A glutamate on one of the target's helices is the landmark of this site, with several side chains of the starting nanobody gathered around it. The target is a type II toxin-antitoxin system RelE/ParE family toxin from Longimicrobium sp., and the binder is a 116-residue VHH.

Target sequence: MAHRLIWSTRATADLQRIAQYIKRDSAATAEIVLTKVTGLVRRLQRFPLSGRIVPEWEQVAYREIIVYDYRIIYKVGLDTASIITIMHARRRFPKRPPRVRFPS

Starting binder: QVQLQESGGGLVQAGGSLRLSCVASGRDFSRDGSVWFRQAPGKERKFVAAIILEIPLYAESVKGRFTISRDNAKNTVHLQMNSLKPEDTAVYYCHSRDFSSRSPYWGKGTQVTVSS

The two are predicted to dock like this:
């Protein structure tokens, strides 16, 4: 049974900003990065626990996968994998999970 | 199980336009990324355009001349090619990003020939 994948509005905007940044140098590179990110995220439907628990937070439902220099933060629910945010690995990590909205 | 079919290629004079289509069968790819590549004889396959999570991307050589769009109701991605140049002559390939955790799926390609 696969988990349902849900992108928060914040995570979608984060990926859009990353793509805009990279494509200033190379649209081909931006395509490669977006393809890798979305491909790895879709694997969470079958393997929602494959990411590491986010070490900066106490809540064990928050996990991450790292690709290139980005942390993809997601929350595991009963039948969902919710993509919360994507941030550069070198940025200071927030003390608490951000509140996010999901499109309906 | 998943098949991609390109169409819309042909012979056109420089300055002309063509509209390529890529139709996927077997599943809904409304969330899938779609990518166009092209390959001239004896050359490596090169990125042309993509639409991923509603984000369009274009190679510099085609920016402003080509437009990628998606019709989710028909599982179709279009590449509108305007102001065509002889340098655009190539076989154009479509492939879908969501079909492959192993190998991307490629269509058979459609020939575009731009005469001077």
């Amino acid at each position: 049974m696969a988990h349902r994948l849900i992108w928060s509005t914040r995570a979608t905007a984060d990926l859009q900003r990353i793509a805009q940044y990279i494509k200033r140098d190379s649209a081909a590179t931006a395509e490669i990065v977006l393809t890798k990110v979305t491909g790895l995220v879709r694997r969470l439907q079958r393997f929602p626990l494959s990411g590491r628990i986010v070490p900066e937070w106490e809540q064990v439902a928050y996990r991450e996968i790292i690709v290139y220099d980005y942390r993809i933060i997601y929350k595991v629910g009963l039948d969902t994998a919710s993509i919360i945010t994507i941030m550069h690995a070198r940025r200071r990590f927030p003390k608490r999970p951000p509140r996010v909205r999901f499109p309906s | 199980q998943v098949q991609l079919q390109e169409s819309g290629g042909g012979l056109v004079q420089a300055g002309g336009s063509l509209r390529l289509s890529c139709v996927a069968s077997g599943r809904d790819f409304s969330r899938d990324g779609s990518v166009w590549f092209r390959q001239a004889p004896g050359k490596e396959r090169k990125f042309v355009a993509a639409i991923i999570l509603e984000i369009p991307l274009y190679a510099e050589s085609v920016k402003g001349r080509f437009t990628i769009s998606r019709d989710n109701a028909k599982n179709t991605v279009h590449l509108q090619m305007n102001s065509l140049k002889p340098e655009d002559t190539a076989v154009y390939y479509c492939h879908s990003r969501d079909f492959s955790s192993r190998s991307p799926y490629w269509g058979k390609g459609t020939q575009v020939t731009v005469s001077s």

Numbering runs sequentially along each chain, not by an antibody scheme. That glutamate, target Glu31, touches binder Val35, Phe47, Ile52 and Leu57 and forms a salt bridge with binder Arg97. All structures and binding effects here are computed, not measured. Each step is compared with the best design so far, called the reference.

## Step 1: A50P/L57F

Predicted affinity falls sharply with the CDR2 swaps A50P/L57F. In the reference, binder Ala50 grazes target Glu31, while Leu57 lies against target Lys23, Ala30 and Glu31. The variant has no reliable placement. Proline may distort the backbone, or phenylalanine may crowd the helix.

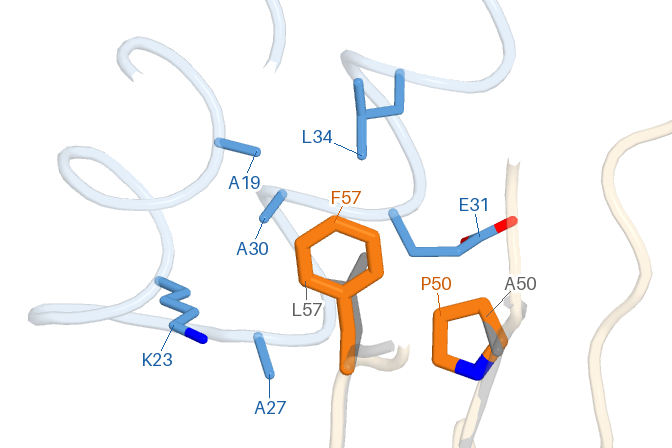
A50P/L57F laid onto the earlier pose, with old side chains gray, new ones orange, and target residues including Lys23, Ala30 and Glu31 blue. Dashes in these pictures mark polar contacts in a single prediction; some don't hold up in repeat predictions, and the text doesn't count them.

## Step 2: I52M/L53V

I52M/L53V, also in CDR2, brings a large fall in predicted affinity. Binder Ile52 ordinarily rests on target Glu31 and Leu34, and Leu53 on target Trp7 and Thr38. The new contacts are uncertain, but both replacements are hydrophobic, which suggests that shape matters too.

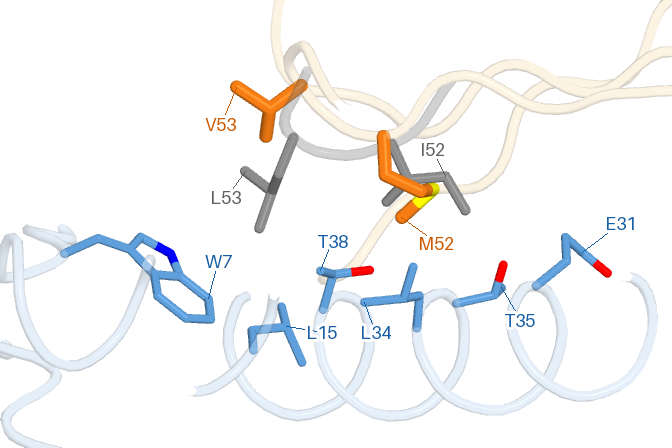
I52M/L53V overlaid on the earlier pose, near target Trp7, Glu31, Leu34 and Thr38.

## Step 3: Y58R

With Y58R in CDR2, predicted affinity falls. Binder Tyr58 only brushes target Ala27, yet the arginine variant cannot be docked with confidence. So light a contact does not explain the loss.

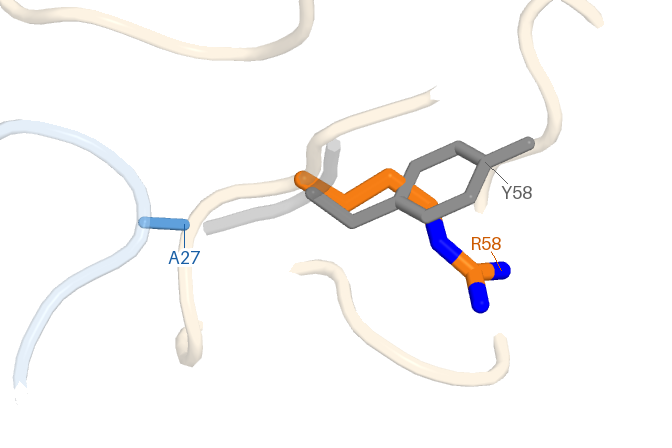
Y58R beside target Ala27.

## Step 4: V35Y/L53M

V35Y/L53M lowers predicted affinity. In CDR1, binder Val35 sits against target Glu31, where tyrosine may be too bulky. Methionine may also fit target Trp7 and Thr38 less well than leucine does. The modelled complex is unreliable, and neither swap can be singled out.

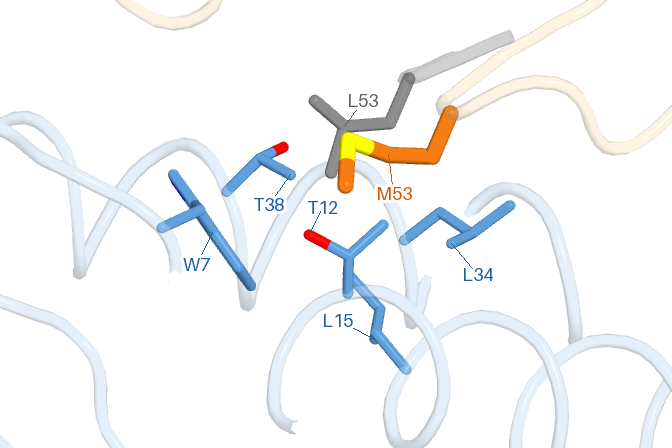
L53M with target Trp7, Leu15, Leu34 and Thr38.

## Step 5: R31D

Predicted affinity rises with R31D in CDR1, and this variant becomes the reference. Both the old arginine and the new aspartate make only glancing contact with target Arg42. The likely benefit is electrostatic, since a negative charge should suit the neighbourhood of target Arg42, Arg43 and Arg46 better than a positive one.

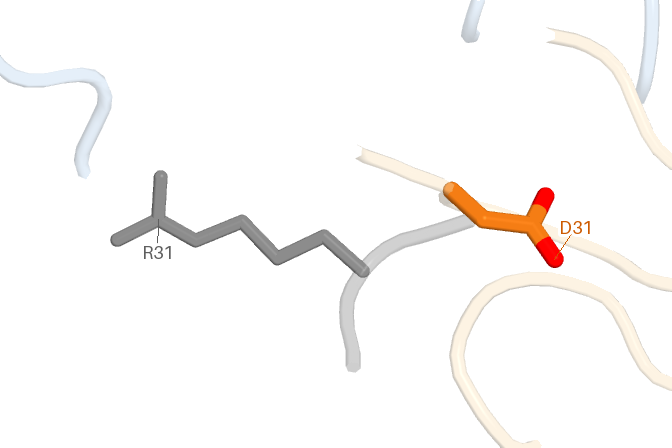
R31D with the old binder laid onto the new pose and no target residue near enough to draw.

## Step 6: I52V/I55V

After I52V/I55V, predicted affinity falls steeply. In the reference, binder Ile52 covers target Glu31, Leu34 and Thr38, and Ile55 covers target Leu15, Gln16 and Leu34. Each valine is one carbon smaller and may leave a gap, although no dependable pose emerges to confirm this.

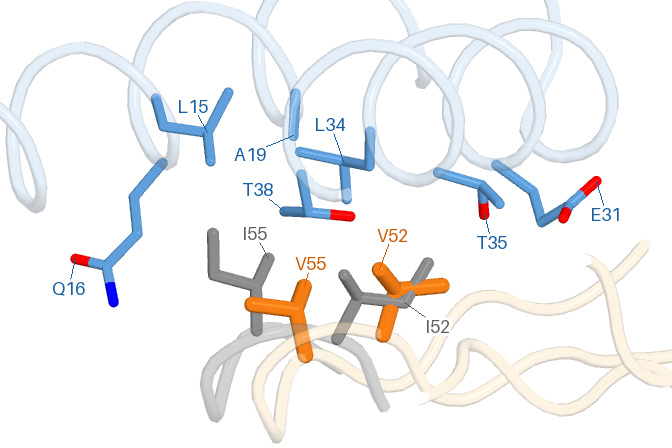
I52V/I55V among target Leu15, Gln16, Glu31, Leu34 and Thr38.

## Step 7: L57Y

The single swap L57Y sends predicted affinity far down. Binder Leu57 fits against target Ala30 and Glu31, whereas the tyrosine variant finds no convincing position. There is probably too little room for a ring against this helix.

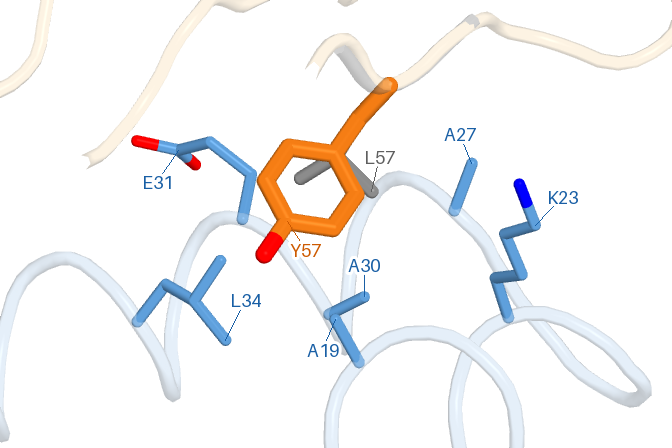
L57Y laid onto the earlier pose, near target Lys23, Ala30 and Glu31.

## Step 8: I55S/Y58L

Predicted affinity falls heavily with I55S/Y58L, and the binding geometry becomes uncertain. A small polar serine is unlikely to replace isoleucine's packing on target Leu15, Gln16 and Leu34. Losing binder Tyr58, near target Ala27, may contribute as well.

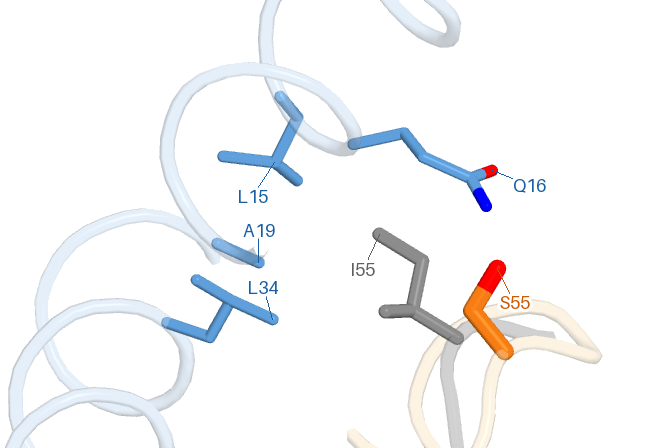
I55S overlaid on the earlier pose, with target Leu15, Gln16, Ala19 and Leu34.

## Step 9: V35Y/R97Q

V35Y/R97Q produces a large fall in predicted affinity. In this reference, binder Val35 touches target Glu31, and Arg97 in CDR3 leans on target Thr35. The variant's contacts cannot be trusted. Both designs with tyrosine at binder position 35 lose ground, but each carries a second swap.

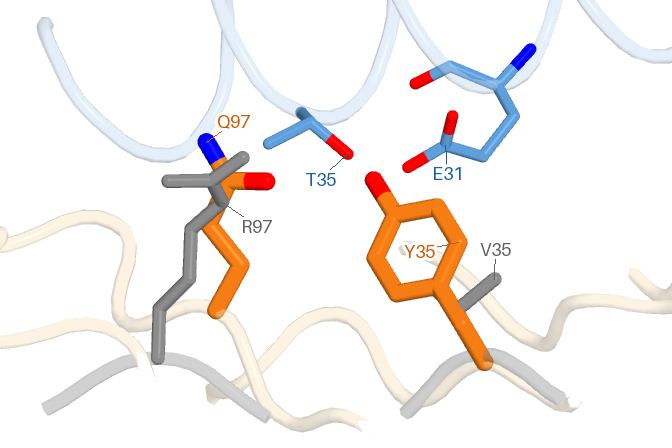
V35Y/R97Q laid onto the earlier pose, beside target Glu31 and Thr35.

## Step 10: V35T/R102Q

With V35T/R102Q, predicted affinity rises, and both swaps enter the reference. Threonine is about the size of valine, so binder Thr35 keeps the packing on target Glu31 while adding a hydrogen bond to it. In CDR3, Arg102 has no steady partner, whereas Gln102 skims target Thr35 and Gly39.

Elsewhere, binder Ala50 settles against target Glu31, and binder Arg97 loses its packing on target Thr35. The gain could come from the hydrogen bond, from less positive charge near the target's arginines, or from both.

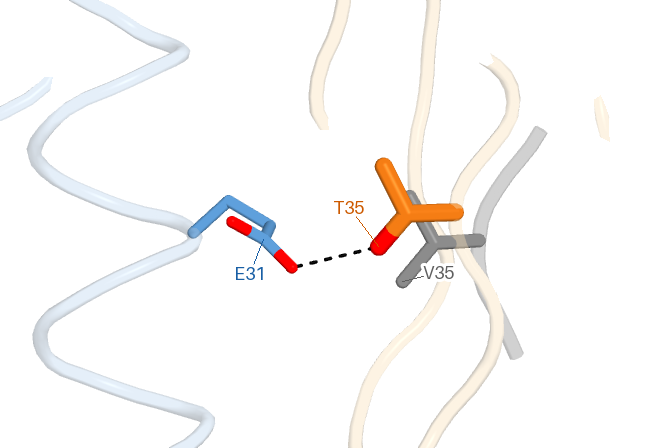
V35T beside target Glu31.

## Step 11: L57Y

L57Y is repeated on the new reference, and predicted affinity again falls sharply. Leucine's contacts with target Ala30 and Glu31 give way to an uncertain pose. The same result in two backgrounds strengthens the case that tyrosine fits poorly here.

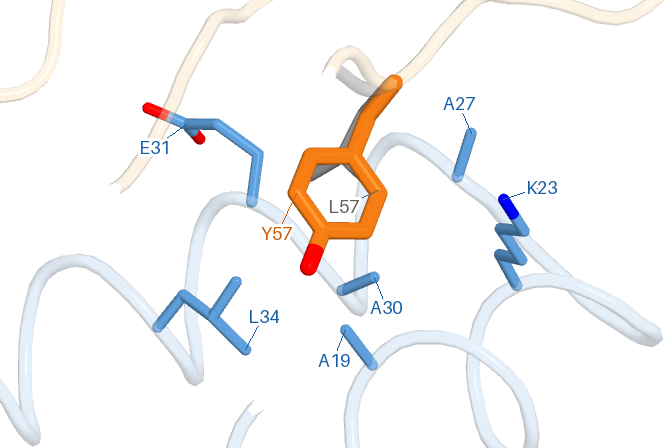
L57Y overlaid on the earlier pose, near target Ala27, Ala30, Glu31 and Leu34.

## Step 12: D32G/Y58H

Predicted affinity falls with D32G/Y58H. Glycine removes the salt bridge between binder Asp32 in CDR1 and target Arg42. Binder His58 lightly touches target Ala27, as tyrosine does, and also grazes Lys23. Binder Phe99 gains packing on target Thr38, but binder Thr35 loses both its hydrogen bond and its packing with target Glu31. The lost polar contacts are a plausible cause, though the two swaps cannot be separated.

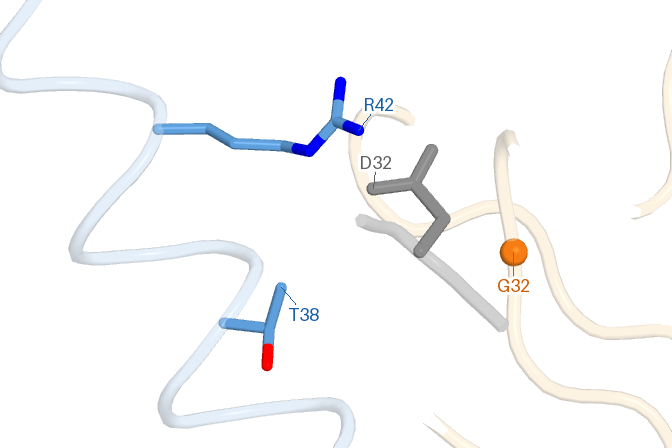
D32G with target Thr38 and Arg42.

## Step 13: I55T

I55T alone makes predicted affinity fall a long way. Binder Thr55 still reaches target Gln16 and Leu34 but no longer Leu15, and binder Ala50 loses its packing on target Glu31. Together with the earlier valine and serine variants, this suggests that position 55 needs isoleucine's hydrophobic reach.

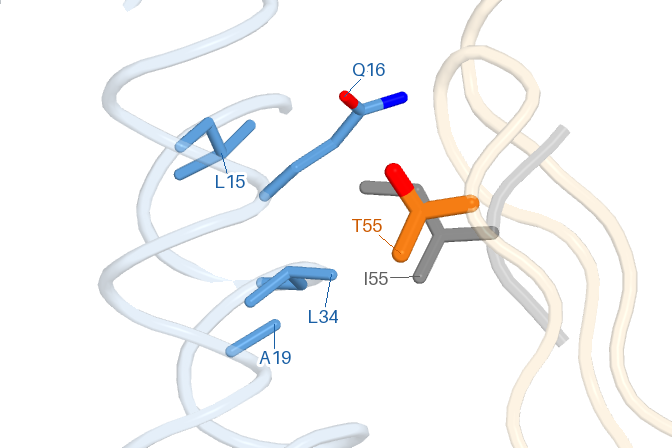
I55T among target Leu15, Gln16, Ala19 and Leu34.

## Step 14: A50G

A steep fall in predicted affinity follows A50G. Binder Ala50 rests on target Glu31 in the reference, and the glycine variant cannot be placed reliably. Removing the methyl group may leave a cavity or loosen the backbone at the start of CDR2.

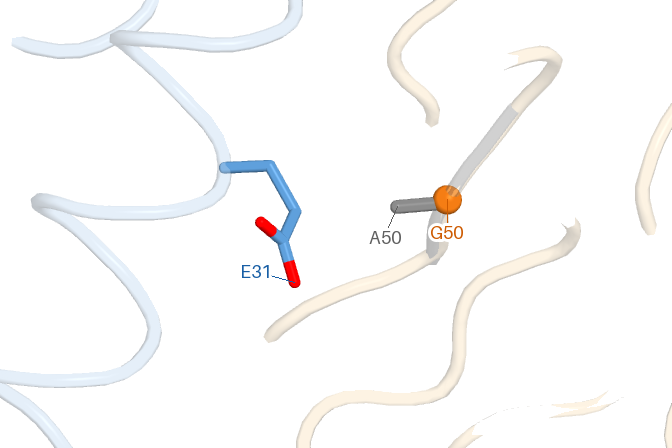
A50G laid onto the earlier pose, next to target Glu31.

## Step 15: G33A/S100D

G33A/S100D leaves predicted affinity essentially unchanged, so the reference stays. Binder Ala33 packs against target Thr35, where glycine has no steady contact. Binder Ser100 only grazes target Arg46, while Asp100 forms a salt bridge with it and a backbone hydrogen bond to target Arg43. The added contacts bring no clear gain, perhaps because stripping water from charged groups offsets them.

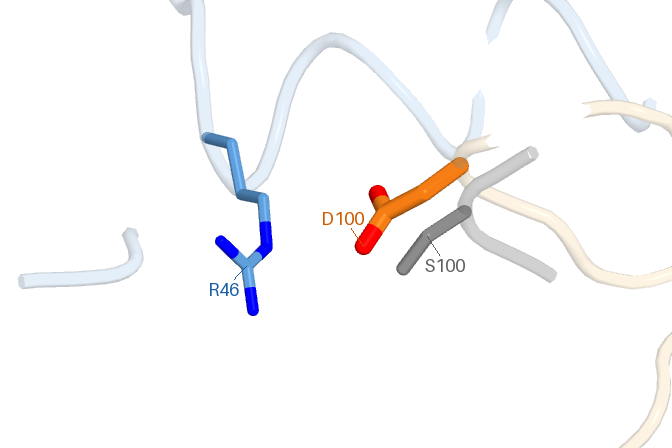
S100D beside target Arg46.

## Step 16: P56L

Predicted affinity rises with P56L in CDR2, and the swap is kept. Proline and leucine both just brush target Lys23, and binder Ala50 loses its packing on target Glu31, so contacts do not explain the gain. Releasing proline's backbone constraint may help the neighbouring Ile55 and Leu57 settle.

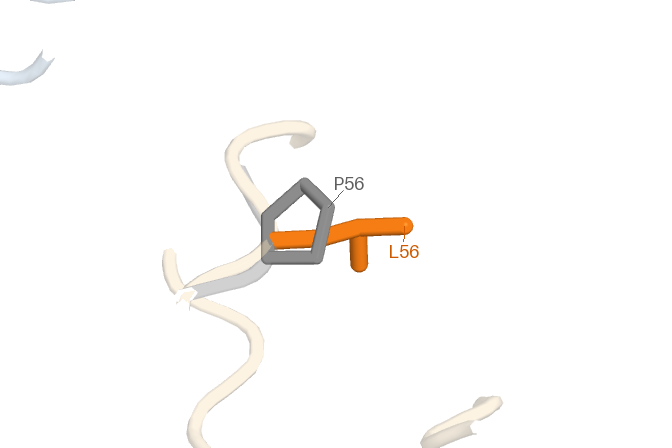
P56L, with no target residue close enough to draw.

## The best design and what the target favors

The best design carries R31D/V35T/P56L/R102Q. Its predicted affinity is far above that of the starting binder, and its interface is modelled with confidence.

Final binder: QVQLQESGGGLVQAGGSLRLSCVASGRDFSDDGSTWFRQAPGKERKFVAAIILEILLYAESVKGRFTISRDNAKNTVHLQMNSLKPEDTAVYYCHSRDFSSQSPYWGKGTQVTVSS

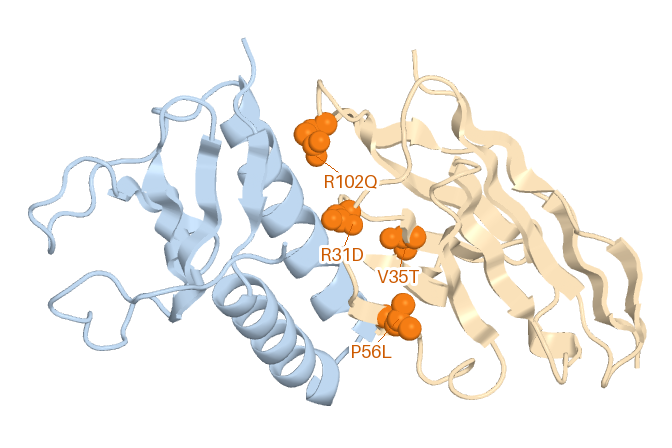
The whole final complex, with the target pale blue, the binder pale orange, and side chains that differ from the start as orange spheres.

The predictions favor a closely fitted aliphatic CDR2. Binder Ile52 sits on target Glu31 and Leu34, Leu53 on target Trp7 and Thr38, Ile55 on target Leu15, Gln16, Ala19 and Leu34, and Leu57 on target Ala30 and Glu31. The binder's framework Phe47, never varied, covers target Ala27, Ala28 and Glu31. Alanine is favored at binder position 50, and leucine over proline at 56. At binder position 35, a compact threonine both packs against target Glu31 and hydrogen-bonds to it.

Near the target's arginines, the predictions favor a less positive binder, with aspartate at position 31 and Asp32 paired with target Arg42. CDR3 completes this side, with Arg97 on target Thr35, Phe99 on target Arg42, Gln102 on target Gly39 and Arg43, and a backbone hydrogen bond between Ser100 and target Arg46.

The clearest things to avoid in the binder, by these predictions, are a smaller, polar residue at 55, tyrosine at 57, glycine at 50 and arginine at 58. Tyrosine at 35, reshaping 52 or 53, and removing Asp32 also look unfavorable, though that evidence comes only from paired swaps.